# Fitting an antibody to the glycine cleavage system H protein

An acidic surface built largely from strands poses a mixed chemical problem. Its carboxylates are costly to bury without partners, its exposed backbone calls for well-aimed hydrogen bonds, and its nonpolar patches need a close fit. The site considered here, on the glycine cleavage system H protein from Sordariomycetes, combines all three.

The target sequence: MIKRYTQDHEWIDLSADRKRATIGVSEYAAKELGDVVYVELPIVGEVIEQGDAMGAVESVKSASDINAPIRCKITDGNSTLEAKPSTINDVPEDDSNGGGWIAKVEVDETGAKQFDELMDAEAYKAFITE

The starting antibody Fv: VH: QVQLQESGPGLVKPSETLSLTCTVSGFSISNLIVHWVRQAPGKGLEWLGVIYDNGRTRYNTPFTSRLTISVDTSKNQFSLKLSSVTAADTAVYYCARRRFLLLIHWGQGTLVTVSS VL: EIVLTQSPDFQSVTPKEKVTITCRASQSVGNQLHWYQQKPDQSPKLLIKHASTLLSGIPSRFSGSGSGTDFTLTINSLEAEDAATYYCQQSYSSLRTFGQGTKLEIK

Backbone model:
Amino acid sequence: MIKRYTQDHEWIDLSADRKRATIGVSEYAAKELGDVVYVELPIVGEVIEQGDAMGAVESVKSASDINAPIRCKITDGNSTLEAKPSTINDVPEDDSNGGGWIAKVEVDETGAKQFDELMDAEAYKAFITE
Amino acid sequence: QVQLQESGPGLVKPSETLSLTCTVSGFSISNLIVHWVRQAPGKGLEWLGVIYDNGRTRYNTPFTSRLTISVDTSKNQFSLKLSSVTAADTAVYYCARRRFLLLIHWGQGTLVTVSS
Amino acid sequence: EIVLTQSPDFQSVTPKEKVTITCRASQSVGNQLHWYQQKPDQSPKLLIKHASTLLSGIPSRFSGSGSGTDFTLTINSLEAEDAATYYCQQSYSSLRTFGQGTKLEIK
């Protein structure tokens, strides 16, 4: 239930058992990008190391990688973003059905430890205002 | 793992349409995003445009009226057409697969000469 | 359009020397600046992504630095096989652009 954030403006919401997570871009990142017109979704089955690119977002004015907040294995990409990429602008941090999340992943012990080092919401709020 | 190979006519007359194909071999082609880049002899690289995996395209501004990039998924082929060519369009043409924002898999290139 | 200006256009270099190539962007591109190597009669090859990250298999004598508008590619101890043309390229805009290129030749 508690989200953590990266310096590259990704969020990750880790499950109670610490074995699954959902990943997306922060509301701050969605606002900075502007109108999103394309999302390159993650490749299901790939194991991605912390900080490596797992997808990309393109807006009318710029493009950005989506980097993995932790070591993880991709289990799903949000295919609804293929038809309506602007969902990222509307509900970027919604991890439910119809939300703007990017990927669902499996998490091993290494990834779970990396999660504990990420910024919580209070730290992230301070990061983006300074 | 992904391999790209450009092919085309080699010689095209001025005012005609240049047509090229980029044939893809390898696995997992459903998410391919392909860019086209050209290089006039002795000159630098010039980005032409992109086709996304959903079929949408975006072209470099000078080419918007003359360039068409398309895909035939049944043949694992991408195509480029450039209309109304002149000698300035003489170049080696590359297709390149994008992984996220990076152009990491390039074809070997094919030379097209525009001459009478 | 984001213009990338490289310097120098050409350099003749002795093996084992340090070589520095610069790329200046007309506006900030953050870290979305990448370096390609193109050897004669070959397609371009990505060397460095995101200004400073070497791709797997690229020799450690290559390094990149910079952010925003000013970027540098360094070859610390040039080898004969490094004779090539080097391009910077930005991915900040969906309209990609390349620098004009820097040709390195071995004396």

HC and LC denote the antibody's heavy and light chains, and numbering runs sequentially along each chain rather than following an antibody scheme. All structures and effects described here come from computational prediction, and none has been confirmed by experiment. Each candidate is compared with the working design, meaning the best one so far.

## The heavy chain around target Y38 and E58

The first candidate is HC D53->W, in CDR-H2, where the aspartate hydrogen-bonds to target Y38. Predicted affinity falls. The mutant cannot be placed reliably on the target, so its contacts are unknown, though an indole may simply be too large for this spot.

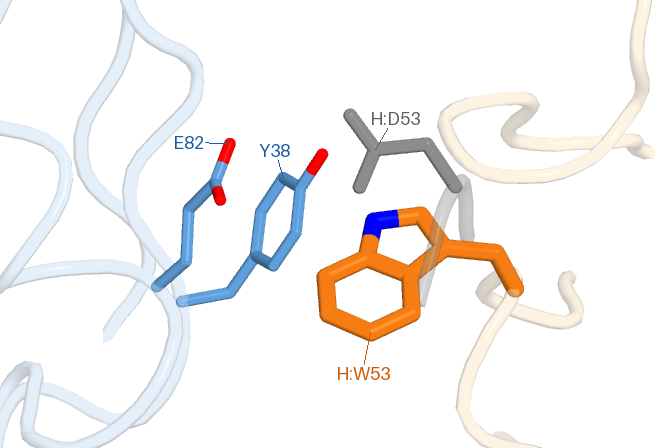
HC D53->W is shown with target Y38 and E82, with the old side chain in gray, the new one in orange and target residues in blue. Here and below, any dashes link polar atoms that lie close in one sampled model; only those that persist from model to model count as bonds in the text.

Next door, HC Y52->A changes a tyrosine that lies against target Y38 and E58 and hydrogen-bonds to the latter. This candidate is predicted to bind more weakly. No dependable arrangement emerges, but a methyl group presumably cannot replace either the ring's surface or its hydroxyl.

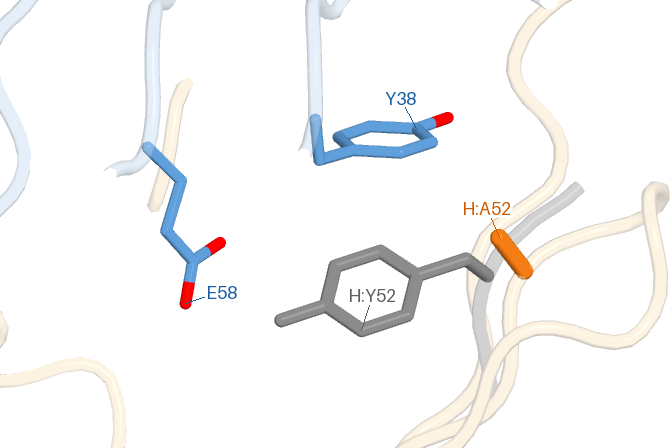
HC Y52->A is shown beside target Y38 and E58.

In CDR-H3, HC R98->H replaces an arginine that forms salt bridges with target E40 and E58. The result is a predicted loss, with the binding geometry left uncertain. Lost charge is a tempting explanation, but the mutation also puts a rigid ring close to the backbone, where it may fit poorly.

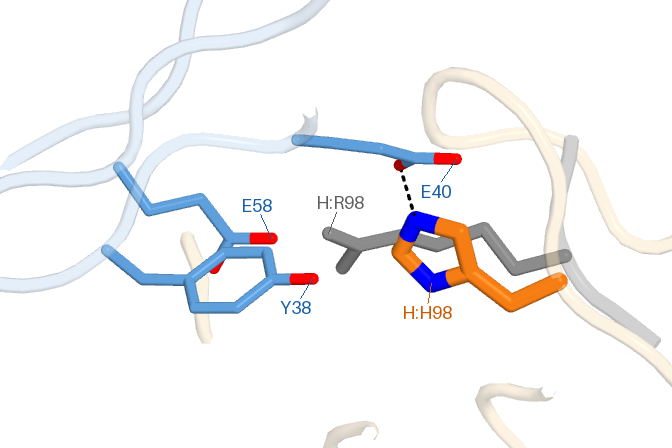
HC R98->H appears with target Y38, E40 and E58.

HC Y52->W tries a different aromatic in place of the tyrosine that touches target Y38 and E58. Predicted affinity drops, and the starting sequence remains the working design. The complex is too uncertain to inspect, but losses with both alanine and tryptophan suggest a need for tyrosine's particular shape and hydroxyl.

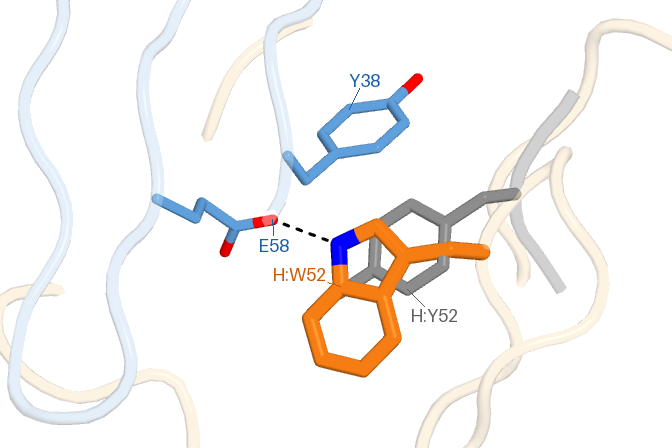
HC Y52->W is drawn with target Y38 and E58.

In CDR-H1, HC I33->P alters a side chain that rests on target Y38 and E40. Predicted affinity rises, and this candidate becomes the working design.

The proline keeps only the contact with Y38, while its surroundings adjust. HC L32 now meets target E40, HC R56 lies against target V37, and HC R58 hydrogen-bonds to the backbone of target V60. Meanwhile, HC D53 loses its hydrogen bond to target Y38, and HC R98 its salt bridge to target E40. Proline restricts the backbone and may favor a loop shape that seats the antibody better overall.

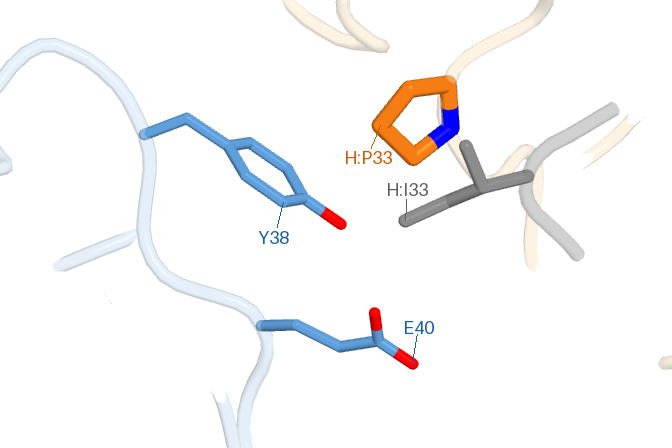
HC I33->P is shown with target Y38 and E40.

On this background, HC D53->T replaces an aspartate that now only grazes target Y38. The predicted gain is large, and the mutation is carried forward alongside HC P33. Threonine settles against Y38, and neighboring HC N54 gains a hydrogen bond to the backbone of target V37. A small neutral residue plausibly supplies packing without tryptophan's bulk, while removing a negative charge near an acidic surface.

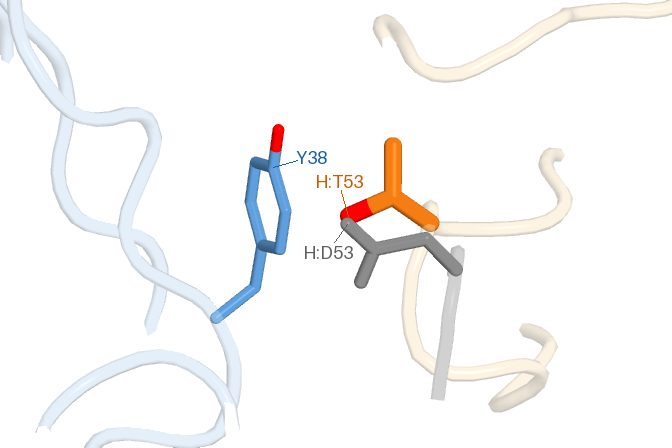
HC D53->T appears next to target Y38.

HC R98->Y changes an arginine that, in the new working design, leans on target Y38 and pairs with target E58. Predicted affinity falls sharply. The tyrosine still touches E58 and hydrogen-bonds to it, so contacts alone do not explain the size of the loss. As with histidine, a rigid ring may be hard to accommodate here.

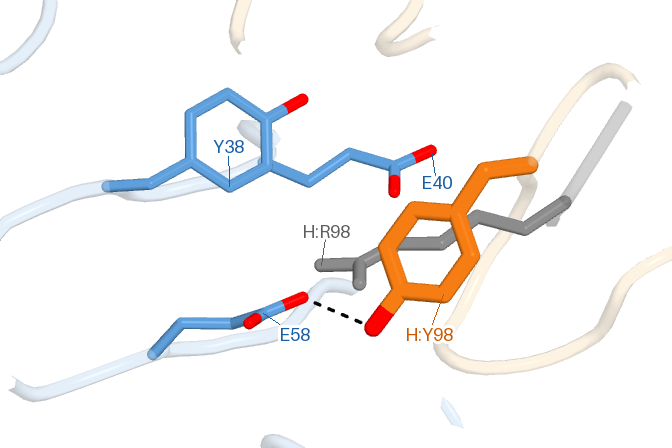
HC R98->Y is drawn with target Y38, E40 and E58.

With HC Y52->E, a carboxylate takes the place of the ring that contacts target Y38 and hydrogen-bonds to target E58. The candidate is predicted to bind much more weakly, and its position on the target is unresolved. Like the other replacements here, it gives up tyrosine's fit, and repulsion from E58 may add to the cost.

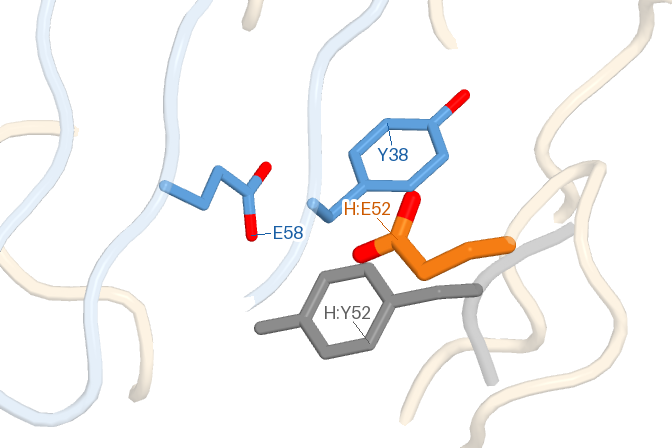
HC Y52->E is shown near target Y38 and E58.

## Side chains of CDR-H1 and CDR-H3

HC N31->R introduces a positive charge in CDR-H1, where the asparagine just brushes target Y38. Predicted affinity is essentially unchanged, and the mutation is not kept. The arginine finds no lasting partner, which suggests that extra positive charge does little merely by being near an acidic protein.

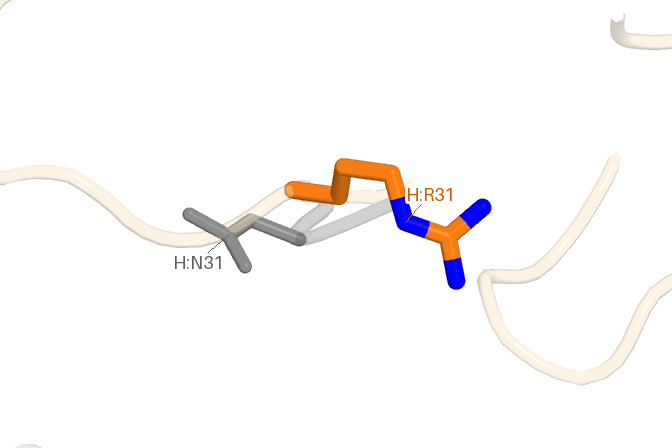
HC N31->R is shown with no target residue close enough to be drawn.

In CDR-H3, HC R99->S replaces the arginine that forms a salt bridge with target E46. A large predicted loss follows. Serine makes no stable contact with the target, and although HC R98 regains its salt bridge to target E40, that does not compensate. The pairing with E46 probably matters, and serine has neither the reach nor the charge for it.

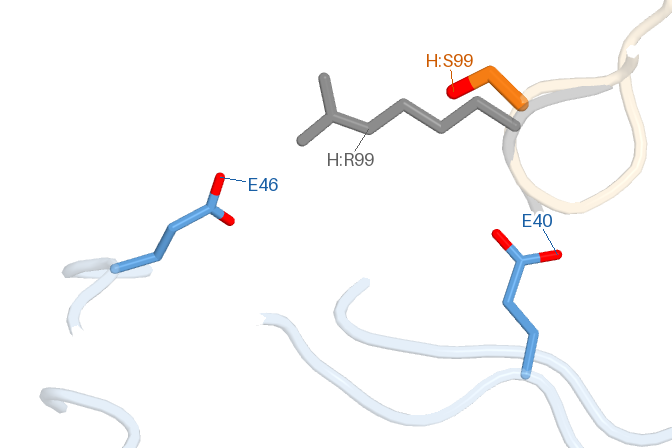
HC R99->S appears with target E40 and E46.

HC R98->G removes the adjacent side chain, which rests on target Y38 and forms a salt bridge with target E58. Predicted affinity holds about level, so the working design keeps its arginine.

Glycine has no persistent target contact. HC L101 now reaches target E58 and LC S94 meets target S62, while HC L32 and HC T53 let go of target E40 and Y38, respectively. These shifts may offset one another. Since the arginine can go at little cost, the losses with histidine and tyrosine more likely reflect awkward rings than a missing salt bridge.

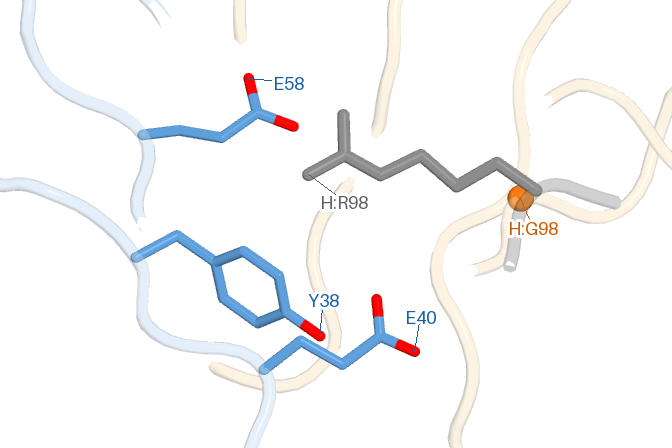
HC R98->G is shown with target Y38, E40 and E58.

## CDR-L3 and CDR-H2 along target E58 to A63

LC Y92->F removes the hydroxyl from a CDR-L3 residue whose backbone hydrogen-bonds to the backbone of target A63. There is no appreciable change in predicted affinity, and tyrosine stays. Phenylalanine makes the same bond, as expected for an interaction that does not involve the side chain.

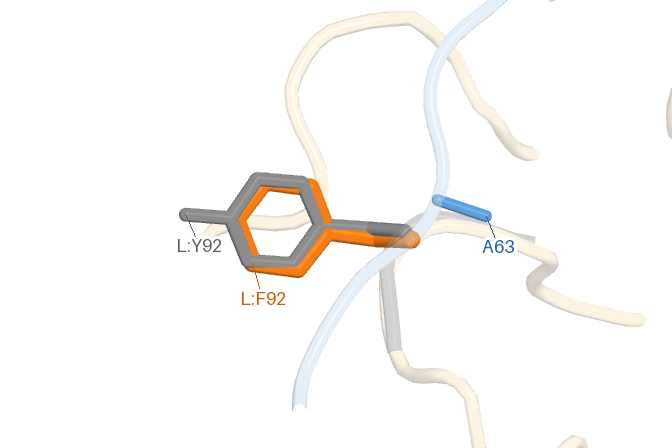
LC Y92->F is drawn beside target A63.

Further along the loop, LC S94->F changes a serine that sits against target E58 and K61. The serine hydrogen-bonds to the backbone of target V60 and K61, and its own backbone also pairs with that of K61. Predicted affinity drops steeply.

Phenylalanine only skims target E58 and V60. HC N54 and LC Q32 also lose their hydrogen bonds to the target backbone at V37 and A63, respectively. New contacts from HC R58 to the backbone of target S59 and from LC Y92 to target S62 do not make up the difference. The ring probably prevents the close approach that a small hydroxyl-bearing residue allows.

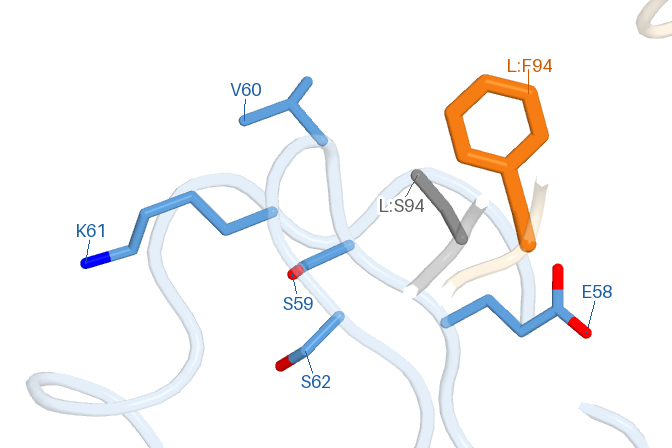
LC S94->F is shown with target E58, S59, V60, K61 and S62.

HC Y52->W returns, now in the presence of HC P33 and T53, with the tyrosine still touching target Y38 and hydrogen-bonding to target E58. This candidate is predicted to bind far more weakly. It yields no trustworthy binding geometry, suggesting that the nearby mutations have not made the position any more welcoming to an indole.

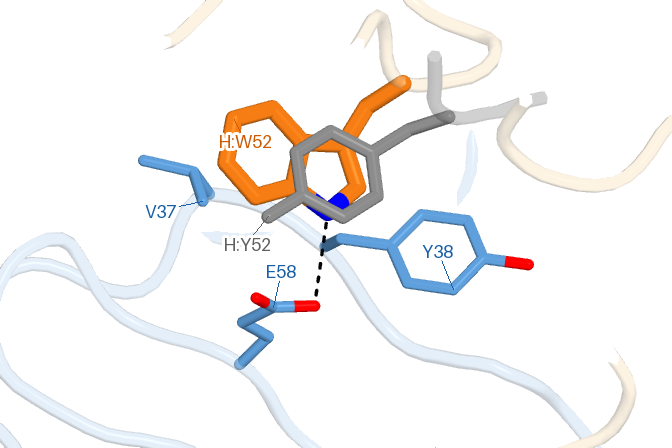
HC Y52->W appears with target V37, Y38 and E58.

## The interface as a whole

The best design overall carries HC I33->P/D53->T. It is predicted to bind much more tightly than the starting antibody, although confidence in its modelled interface is only moderate.

Its sequence: VH: QVQLQESGPGLVKPSETLSLTCTVSGFSISNLPVHWVRQAPGKGLEWLGVIYTNGRTRYNTPFTSRLTISVDTSKNQFSLKLSSVTAADTAVYYCARRRFLLLIHWGQGTLVTVSS VL: EIVLTQSPDFQSVTPKEKVTITCRASQSVGNQLHWYQQKPDQSPKLLIKHASTLLSGIPSRFSGSGSGTDFTLTINSLEAEDAATYYCQQSYSSLRTFGQGTKLEIK

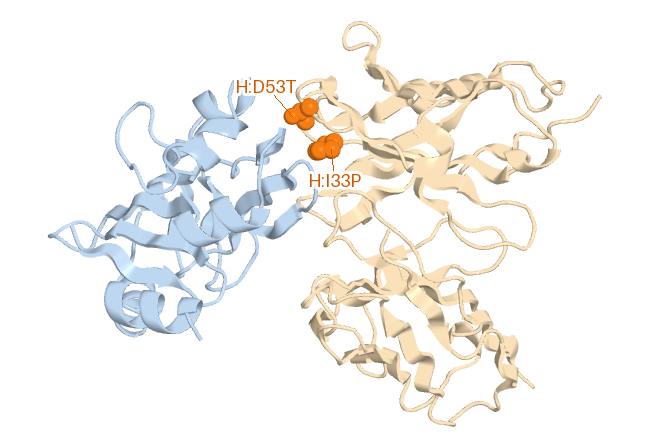
The whole final complex is shown with the target in pale blue, the antibody in pale orange and the side chains from HC I33->P/D53->T as orange spheres.

Around target Y38, the predictions favor compact packing from proline at HC 33 and small, neutral threonine at HC 53, the latter tested only with the proline present. They also favor tyrosine at HC 52 against target Y38 and E58, a long cationic side chain at HC 99 for target E46, and a small hydrogen-bonding residue at LC 94 for the backbone of target V60 and K61. HC F100 and L101 provide hydrophobic cover for the target strands in the model, though no mutation tests their importance.

HC 31 tolerates arginine, LC 92 phenylalanine and HC 98 glycine, all without predicted benefit. The predictions argue against rings at HC 98, bulky aromatics at HC 53 or LC 94, replacing HC Y52, and giving up the salt bridge from HC R99. On this acidic site, they favor a close fit and precisely placed charge over added bulk or charge without a partner.